The target is an NlpC/P60 domain-containing protein from Bacteria candidate phyla, possibly a single domain of it: MSTPRRCSGNACTQIFGLVLLSVGCWVGPVAAEPHGPDDRTRSADVERRRSRTVSLVQRFIGVPYLWGGESAEGFDCSGLVKYVYALAGIAMPHNVAQQYKYGVPVSRDELKPGDLVFFDELRHNGIYVGDGRFVHAGRSGGSVGVARLEDSWFKIRWFGARRLTAEGLSGAGADSRR

The starting design is a 63-residue minibinder: PSAAEREFARRHGGVADLQELLRQGWSPRDAYIELMARATTPTISRAYHLAYMAYREDQRRAQ

The site combines a largely hydrophobic patch, formed by target A97, Y100, L122 and F159, with the charged target residues K101, E121 and R123. The binder's third helix lies across the patch, and its fourth faces target E121 and R123. All structures and binding effects described here come from computation, not experiment. Each mutant is compared with the baseline, the best design so far, and every change is in the binder.

## Mutant 1: D30Q+E34R

Both changes remove negative charge from helix 3, where D30 has no stable target contact and E34 forms a salt bridge with target K101. Predicted binding is sharply reduced, and the mutant cannot be placed reliably on the target. Putting arginine opposite a lysine is a likely cause, though the two changes are not separated.

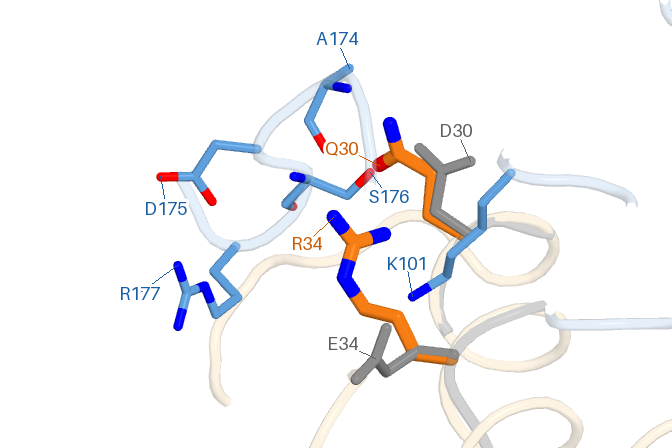
D30Q+E34R laid onto the earlier pose, with old side chains in gray, new ones in orange, and target residues including K101 and R177 in blue. Dashes in these pictures mark polar contacts in a single prediction; only those that persist from model to model count as bonds in the text.

## Mutant 2: T43R+R46E

Neither T43 nor R46, both in helix 4, makes lasting contact with the target. The pair greatly improves predicted binding and becomes the baseline. R43 still has no steady partner, while E46 just brushes target R123. Swapping positive for negative charge near that arginine plausibly helps, but so light a contact does not fully explain the gain.

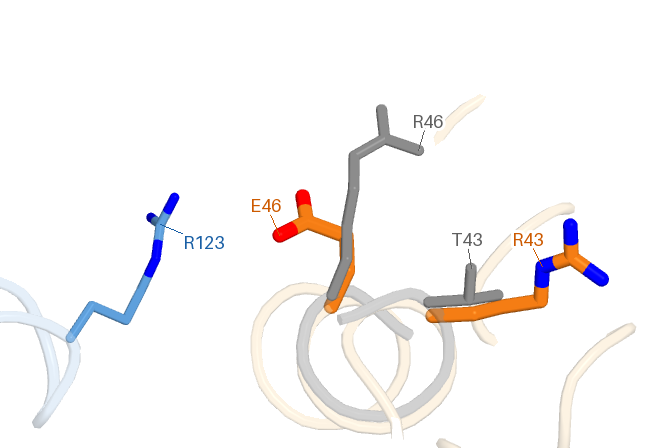
T43R+R46E shown with target R123.

## Mutant 3: H49Y

In the baseline, H49 of helix 4 rests against target E121 and R123 and hydrogen-bonds to R123. With tyrosine, predicted binding is improved, and the change is carried forward. Y49 makes the same kinds of contact with the same partners. Its larger ring may fit better against their long side chains.

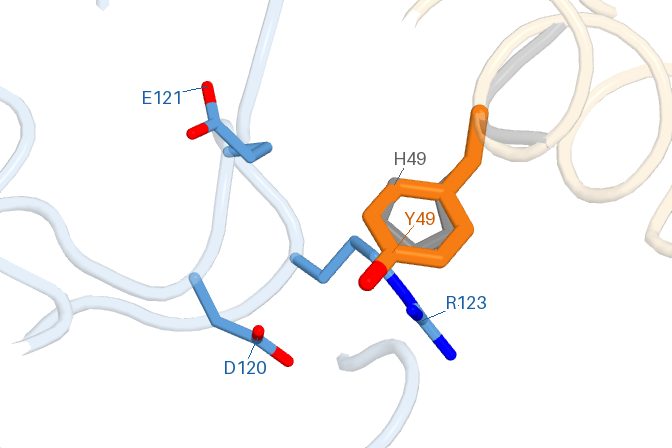
H49Y beside target D120, E121 and R123, with the old binder laid onto the new pose.

## Mutant 4: I33Q+Y52L

I33 in helix 3 sits against target Y100, L122 and F159, while Y52 in helix 4 grazes target E121. Predicted binding is greatly reduced. Both replacements keep those neighbors, so the problem may be chemical: glutamine brings a polar amide into a hydrophobic patch, where lost hydrogen bonds to water are hard to replace. Y52L may also contribute.

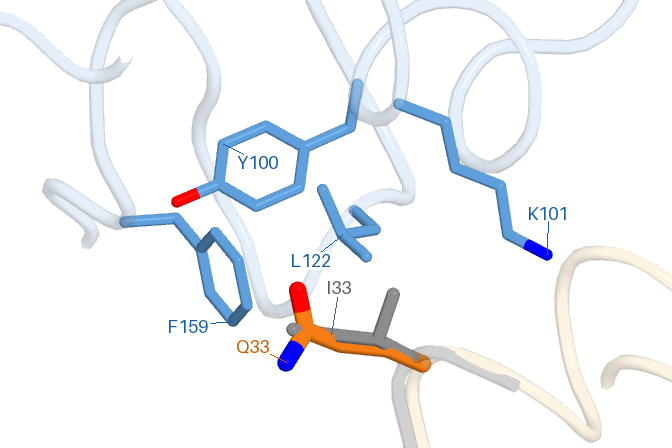
I33Q among target Y100, K101, L122 and F159.

## Mutant 5: I33Y

Here I33 changes alone, offering an aromatic ring to its neighbors, target Y100, L122 and F159. The result is a large reduction in predicted binding. Y33 keeps L122 and F159 but loses Y100, and the binder shifts. Binder M36 gains a backbone hydrogen bond to target N95, while binder R29 loses its hold on target Y100 and F159. Tyrosine is probably too bulky for this spot.

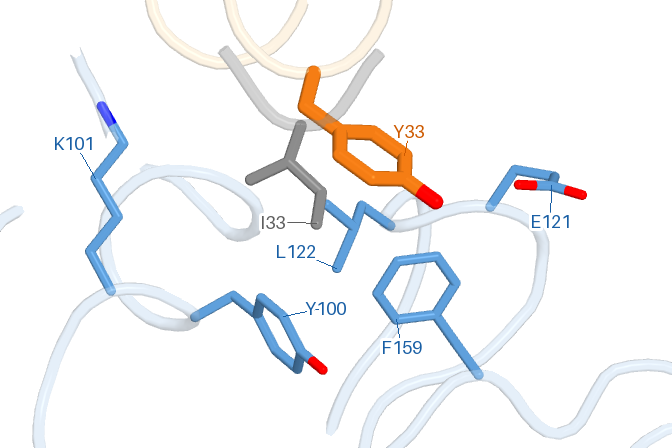
I33Y with target Y100, K101, E121, L122 and F159.

## Mutant 6: E34V+E46K

Both glutamates form salt bridges in the current baseline, E34 with target K101 and E46 with target R123. Replacing them strongly reduces predicted binding. Neither V34 nor K46 holds a steady contact, and the binder moves. These basic target residues appear to favor acidic partners, although the cost of each change is unknown.

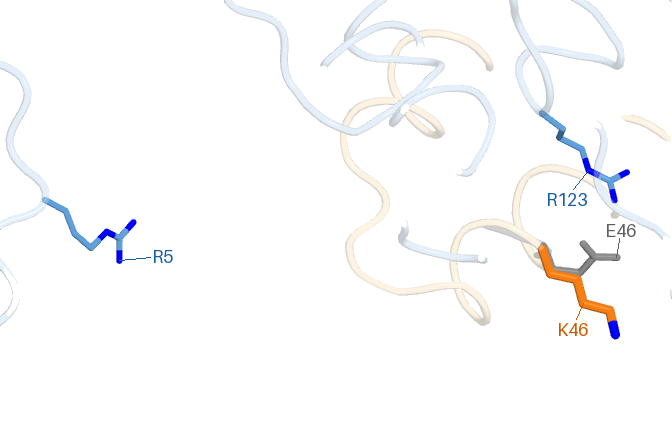
E46K shown with target R5 and R123.

## Mutant 7: R29M+S45Y

R29 in helix 3 lies against target F159 and hydrogen-bonds to its backbone and to target Y100. S45 in helix 4 has no regular partner. Predicted binding is much reduced. M29 still touches F159 and Y45 reaches target W67, but the binder shifts: its I33 leaves target Y100 and F159, and its M36 gains a backbone hydrogen bond to target N95. Methionine cannot donate arginine's hydrogen bonds, which may hold the helix in place.

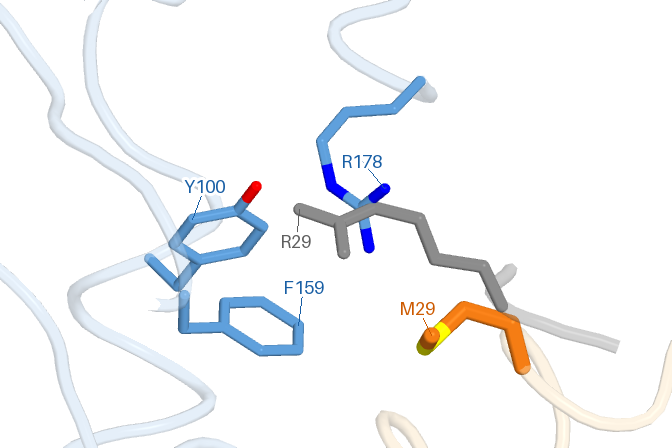
R29M near target Y100, F159 and R178.

## Mutant 8: R29L+A37I

This mutant replaces R29, the partner of target Y100 and F159, along with A37, which nestles against target A97 and Q98 and makes a backbone hydrogen bond to Q98. Predicted binding is heavily reduced. L29 retains only its packing against F159. I37 extends to target K101 but loses the backbone bond, the binder shifts, and the bridge from binder E34 to K101 breaks. Crowding at position 37 may compound the loss of arginine.

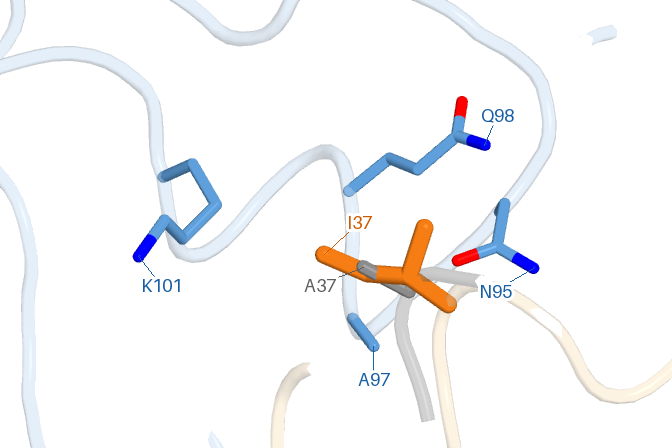
A37I beside target N95, A97, Q98 and K101.

## Mutant 9: R29V+M53S

Two long side chains are shortened: R29, which bonds to target Y100 and F159, and M53 in helix 4, which skims target E121. Predicted binding is reduced by a wide margin. V29 hardly reaches F159, and S53 has no stable contact. All three R29 replacements lose its hydrogen bonds, suggesting that these matter, but each comes with a second change.

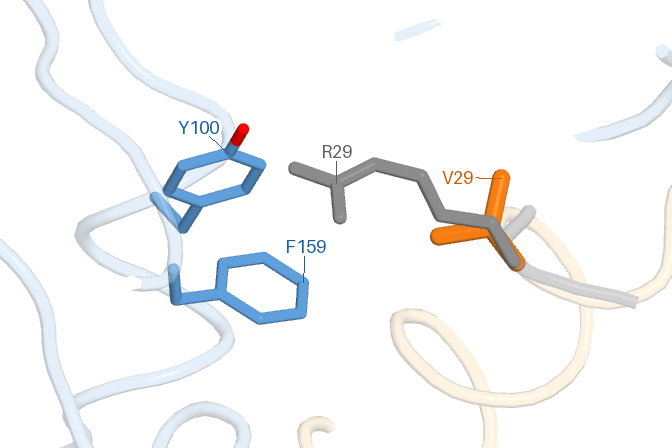
R29V with target Y100 and F159.

## Mutant 10: Y49F

Y49 lies against target E121 and R123 and hydrogen-bonds to R123, and phenylalanine removes its hydroxyl. Predicted binding is essentially unchanged, so the baseline keeps tyrosine. The binder shifts and the hydrogen bond disappears, yet F49 preserves the packing. The ring therefore seems more important than the hydroxyl.

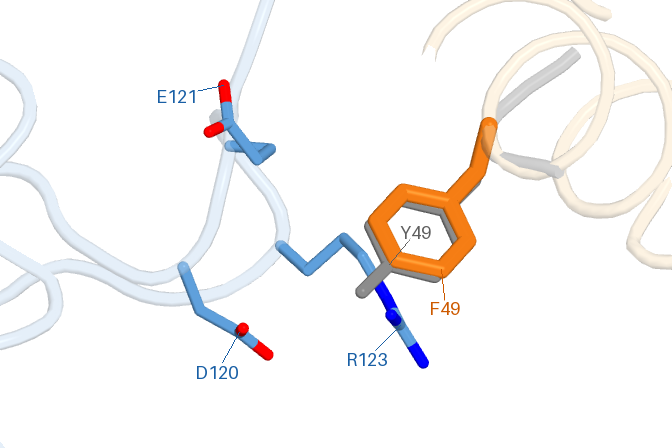
Y49F next to target D120, E121 and R123.

## Mutant 11: I33V+T40Y

I33 contacts target Y100, L122 and F159, while the loop residue T40 lightly touches target N10. The pair leaves predicted binding about unchanged and is not kept. V33 holds the same patch and adds target K101, binder Y32 gains contact with target F159, and Y40 finds no steady partner. Valine, branched and hydrophobic like isoleucine, appears to be an adequate substitute.

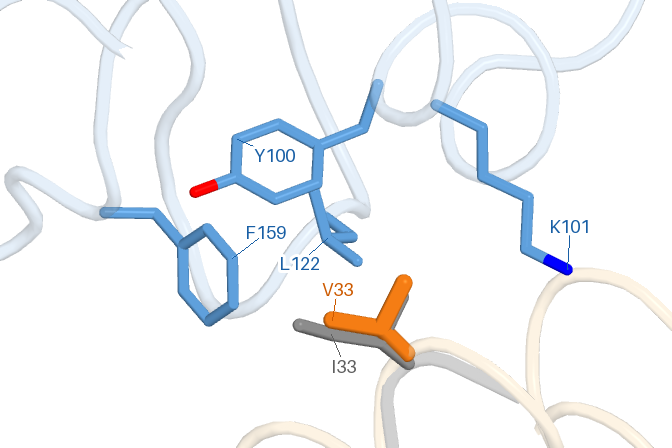
I33V among target Y100, K101, L122 and F159.

## Mutant 12: A37K+E46D

A37 fits against target A97 and Q98, and E46 pairs with target R123. This mutant shows a large reduction in predicted binding. D46 keeps its salt bridge, and K37 keeps alanine's contacts but brings a positive charge close to target K101. Binder E34 loses its bridge to K101, and binder Y49 its hydrogen bond to R123. Lysine's size and charge are the likelier cause, though the shorter acid may play a part.

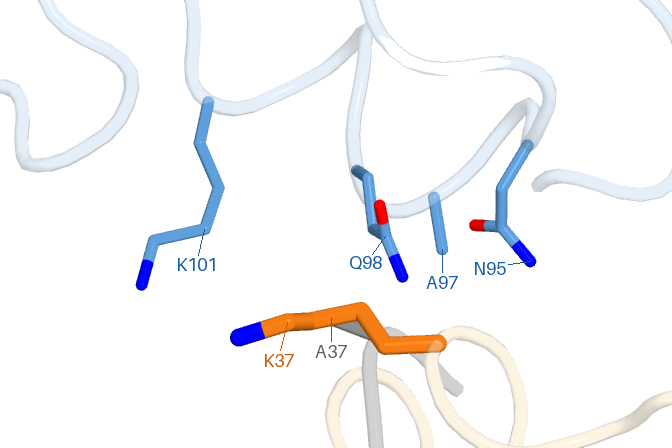
A37K beside target N95, A97, Q98 and K101.

## Mutant 13: S45D

S45, which has no consistent target contact, gives way to another acid on helix 4. Predicted binding is reduced. D45 only grazes target R123, and binder Y49 loses its hydrogen bond to that residue. Since Y49F tolerates losing this bond, the contacts do not readily explain the result. Extra negative charge near R123 is evidently no guarantee of a gain.

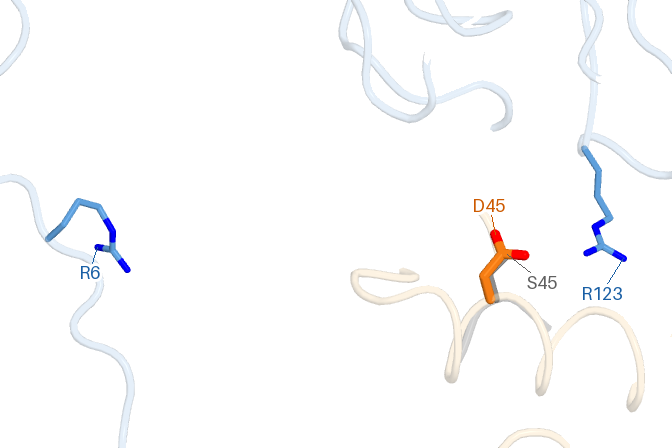
S45D shown with target R6 and R123.

## Mutant 14: M36Y

M36 in helix 3 makes glancing contact with target N95, A97, E121, L122 and R123. Tyrosine here greatly reduces predicted binding, even though it sits more firmly against A97, L122 and R123. The contacts offer no clear reason. Perhaps flexible methionine adapts to this space in a way that a rigid ring cannot.

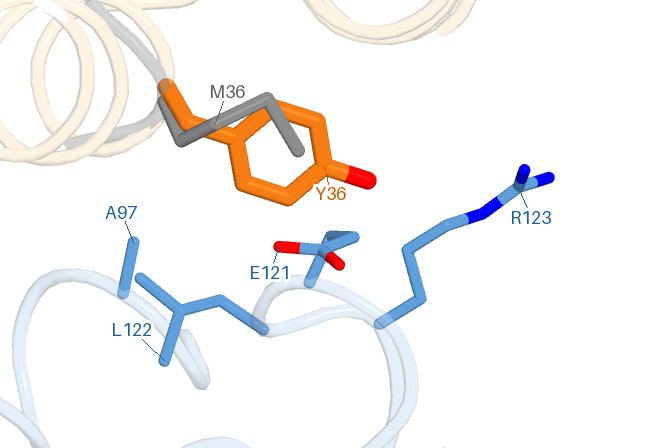
M36Y among target A97, E121, L122 and R123.

## Mutant 15: M53H

M53, in faint contact with target E121, now changes alone. Predicted binding is sharply reduced. H53 touches E121 just as lightly, leaving the loss unexplained by contacts. One possibility is that a nonpolar, helix-favoring side chain supports the binder's own structure here.

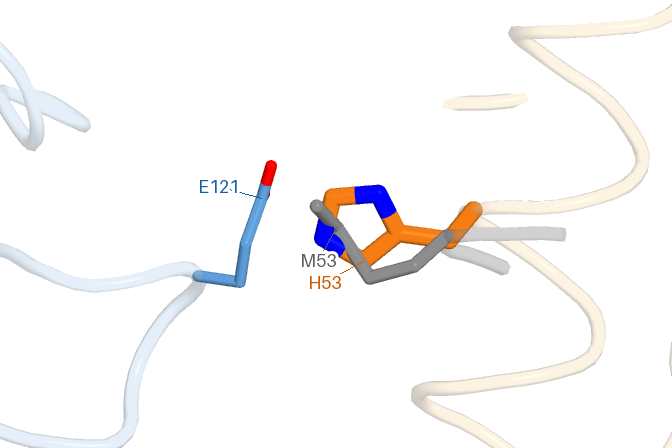
M53H near target E121.

## Mutant 16: Y32W+Y49R

Y32 in helix 3 leans on target E121 and hydrogen-bonds to its backbone, while Y49 contacts target E121 and R123. Changing both greatly reduces predicted binding, and no reliable arrangement of the complex emerges. Tryptophan adds bulk and lacks the hydroxyl, and arginine would bring positive charge near R123. Either could be responsible.

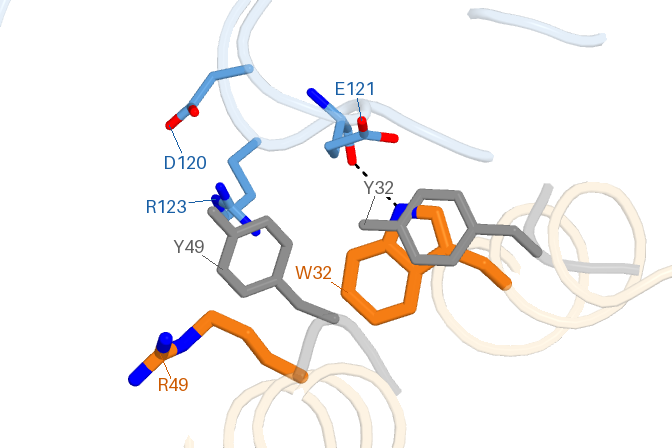
Y32W+Y49R with target D120, E121 and R123.

## Mutant 17: D30T+I33V

D30 has no steady partner, and I33, a helical turn away, rests on target Y100, L122 and F159. Predicted binding is improved, making this the new baseline. V33 keeps the patch, while T30 settles against target R177 and hydrogen-bonds to its backbone. Because I33V brings no gain alongside T40Y, the new threonine contact is the likelier source, but D30T is not tested alone.

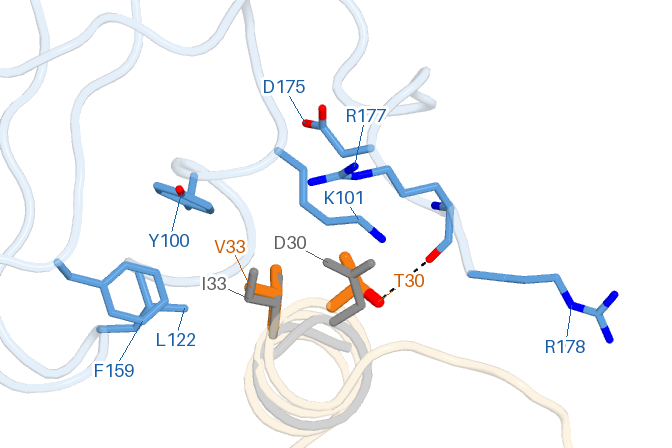
D30T+I33V with target residues including Y100, L122, F159 and R177.

## Mutant 18: Q19R+M53L

Q19 in helix 2 makes no lasting target contact, and M53 now sits against target E121. Predicted binding is roughly unchanged, and the baseline stands. R19 finds no stable partner, and L53 only brushes E121 while binder Y52 moves into closer contact with it. That may compensate, and leucine also preserves the position's nonpolar character.

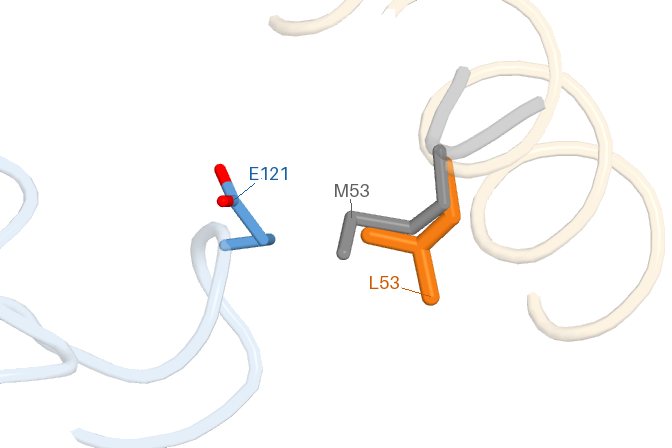
M53L near target E121.

## The final design

The best design is mutant 17, which carries D30T+I33V+T43R+R46E+H49Y relative to the start. Its predicted binding is greatly improved over the starting design, and its interface is modelled with confidence.

Final sequence: PSAAEREFARRHGGVADLQELLRQGWSPRTAYVELMARATTPRISEAYYLAYMAYREDQRRAQ

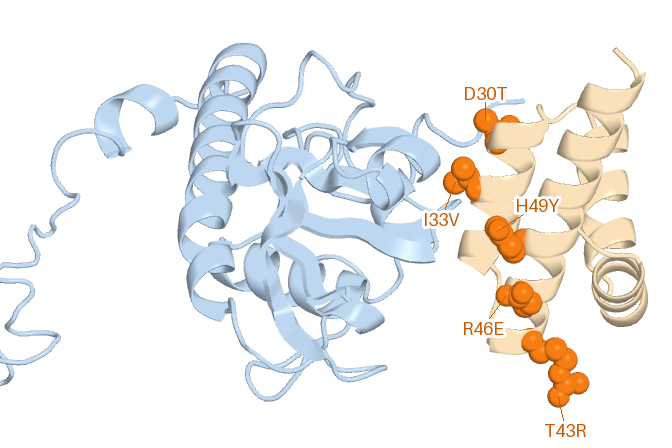
The final complex, with the target in pale blue, the binder in pale orange, and side chains that differ from the start as orange spheres.

## What this target wants

On binder helix 3, the predictions favor a compact hydrophobic residue at 33, valine or isoleucine, against target Y100, L122 and F159. Around it they favor hydrogen-bonding side chains: R29 for target Y100 and the F159 backbone, T30 for the target R177 backbone, and Y32 for the target E121 backbone. Binder E34 pairs with target K101, small A37 fits against target A97 and Q98, and W26 in the preceding loop rests on target S176.

On helix 4, they favor glutamate at 46 opposite target R123, tyrosine or phenylalanine at 49 across target E121 and R123, and methionine or leucine at 53. Binder R56, never varied, forms a salt bridge with E121.

The predictions argue against tyrosine at 33 or 36, aspartate at 45 and histidine at 53. With less certainty, because the evidence comes from paired changes, they also discourage replacing R29, making 33 polar, enlarging A37, or facing target K101 and R123 with positive charge.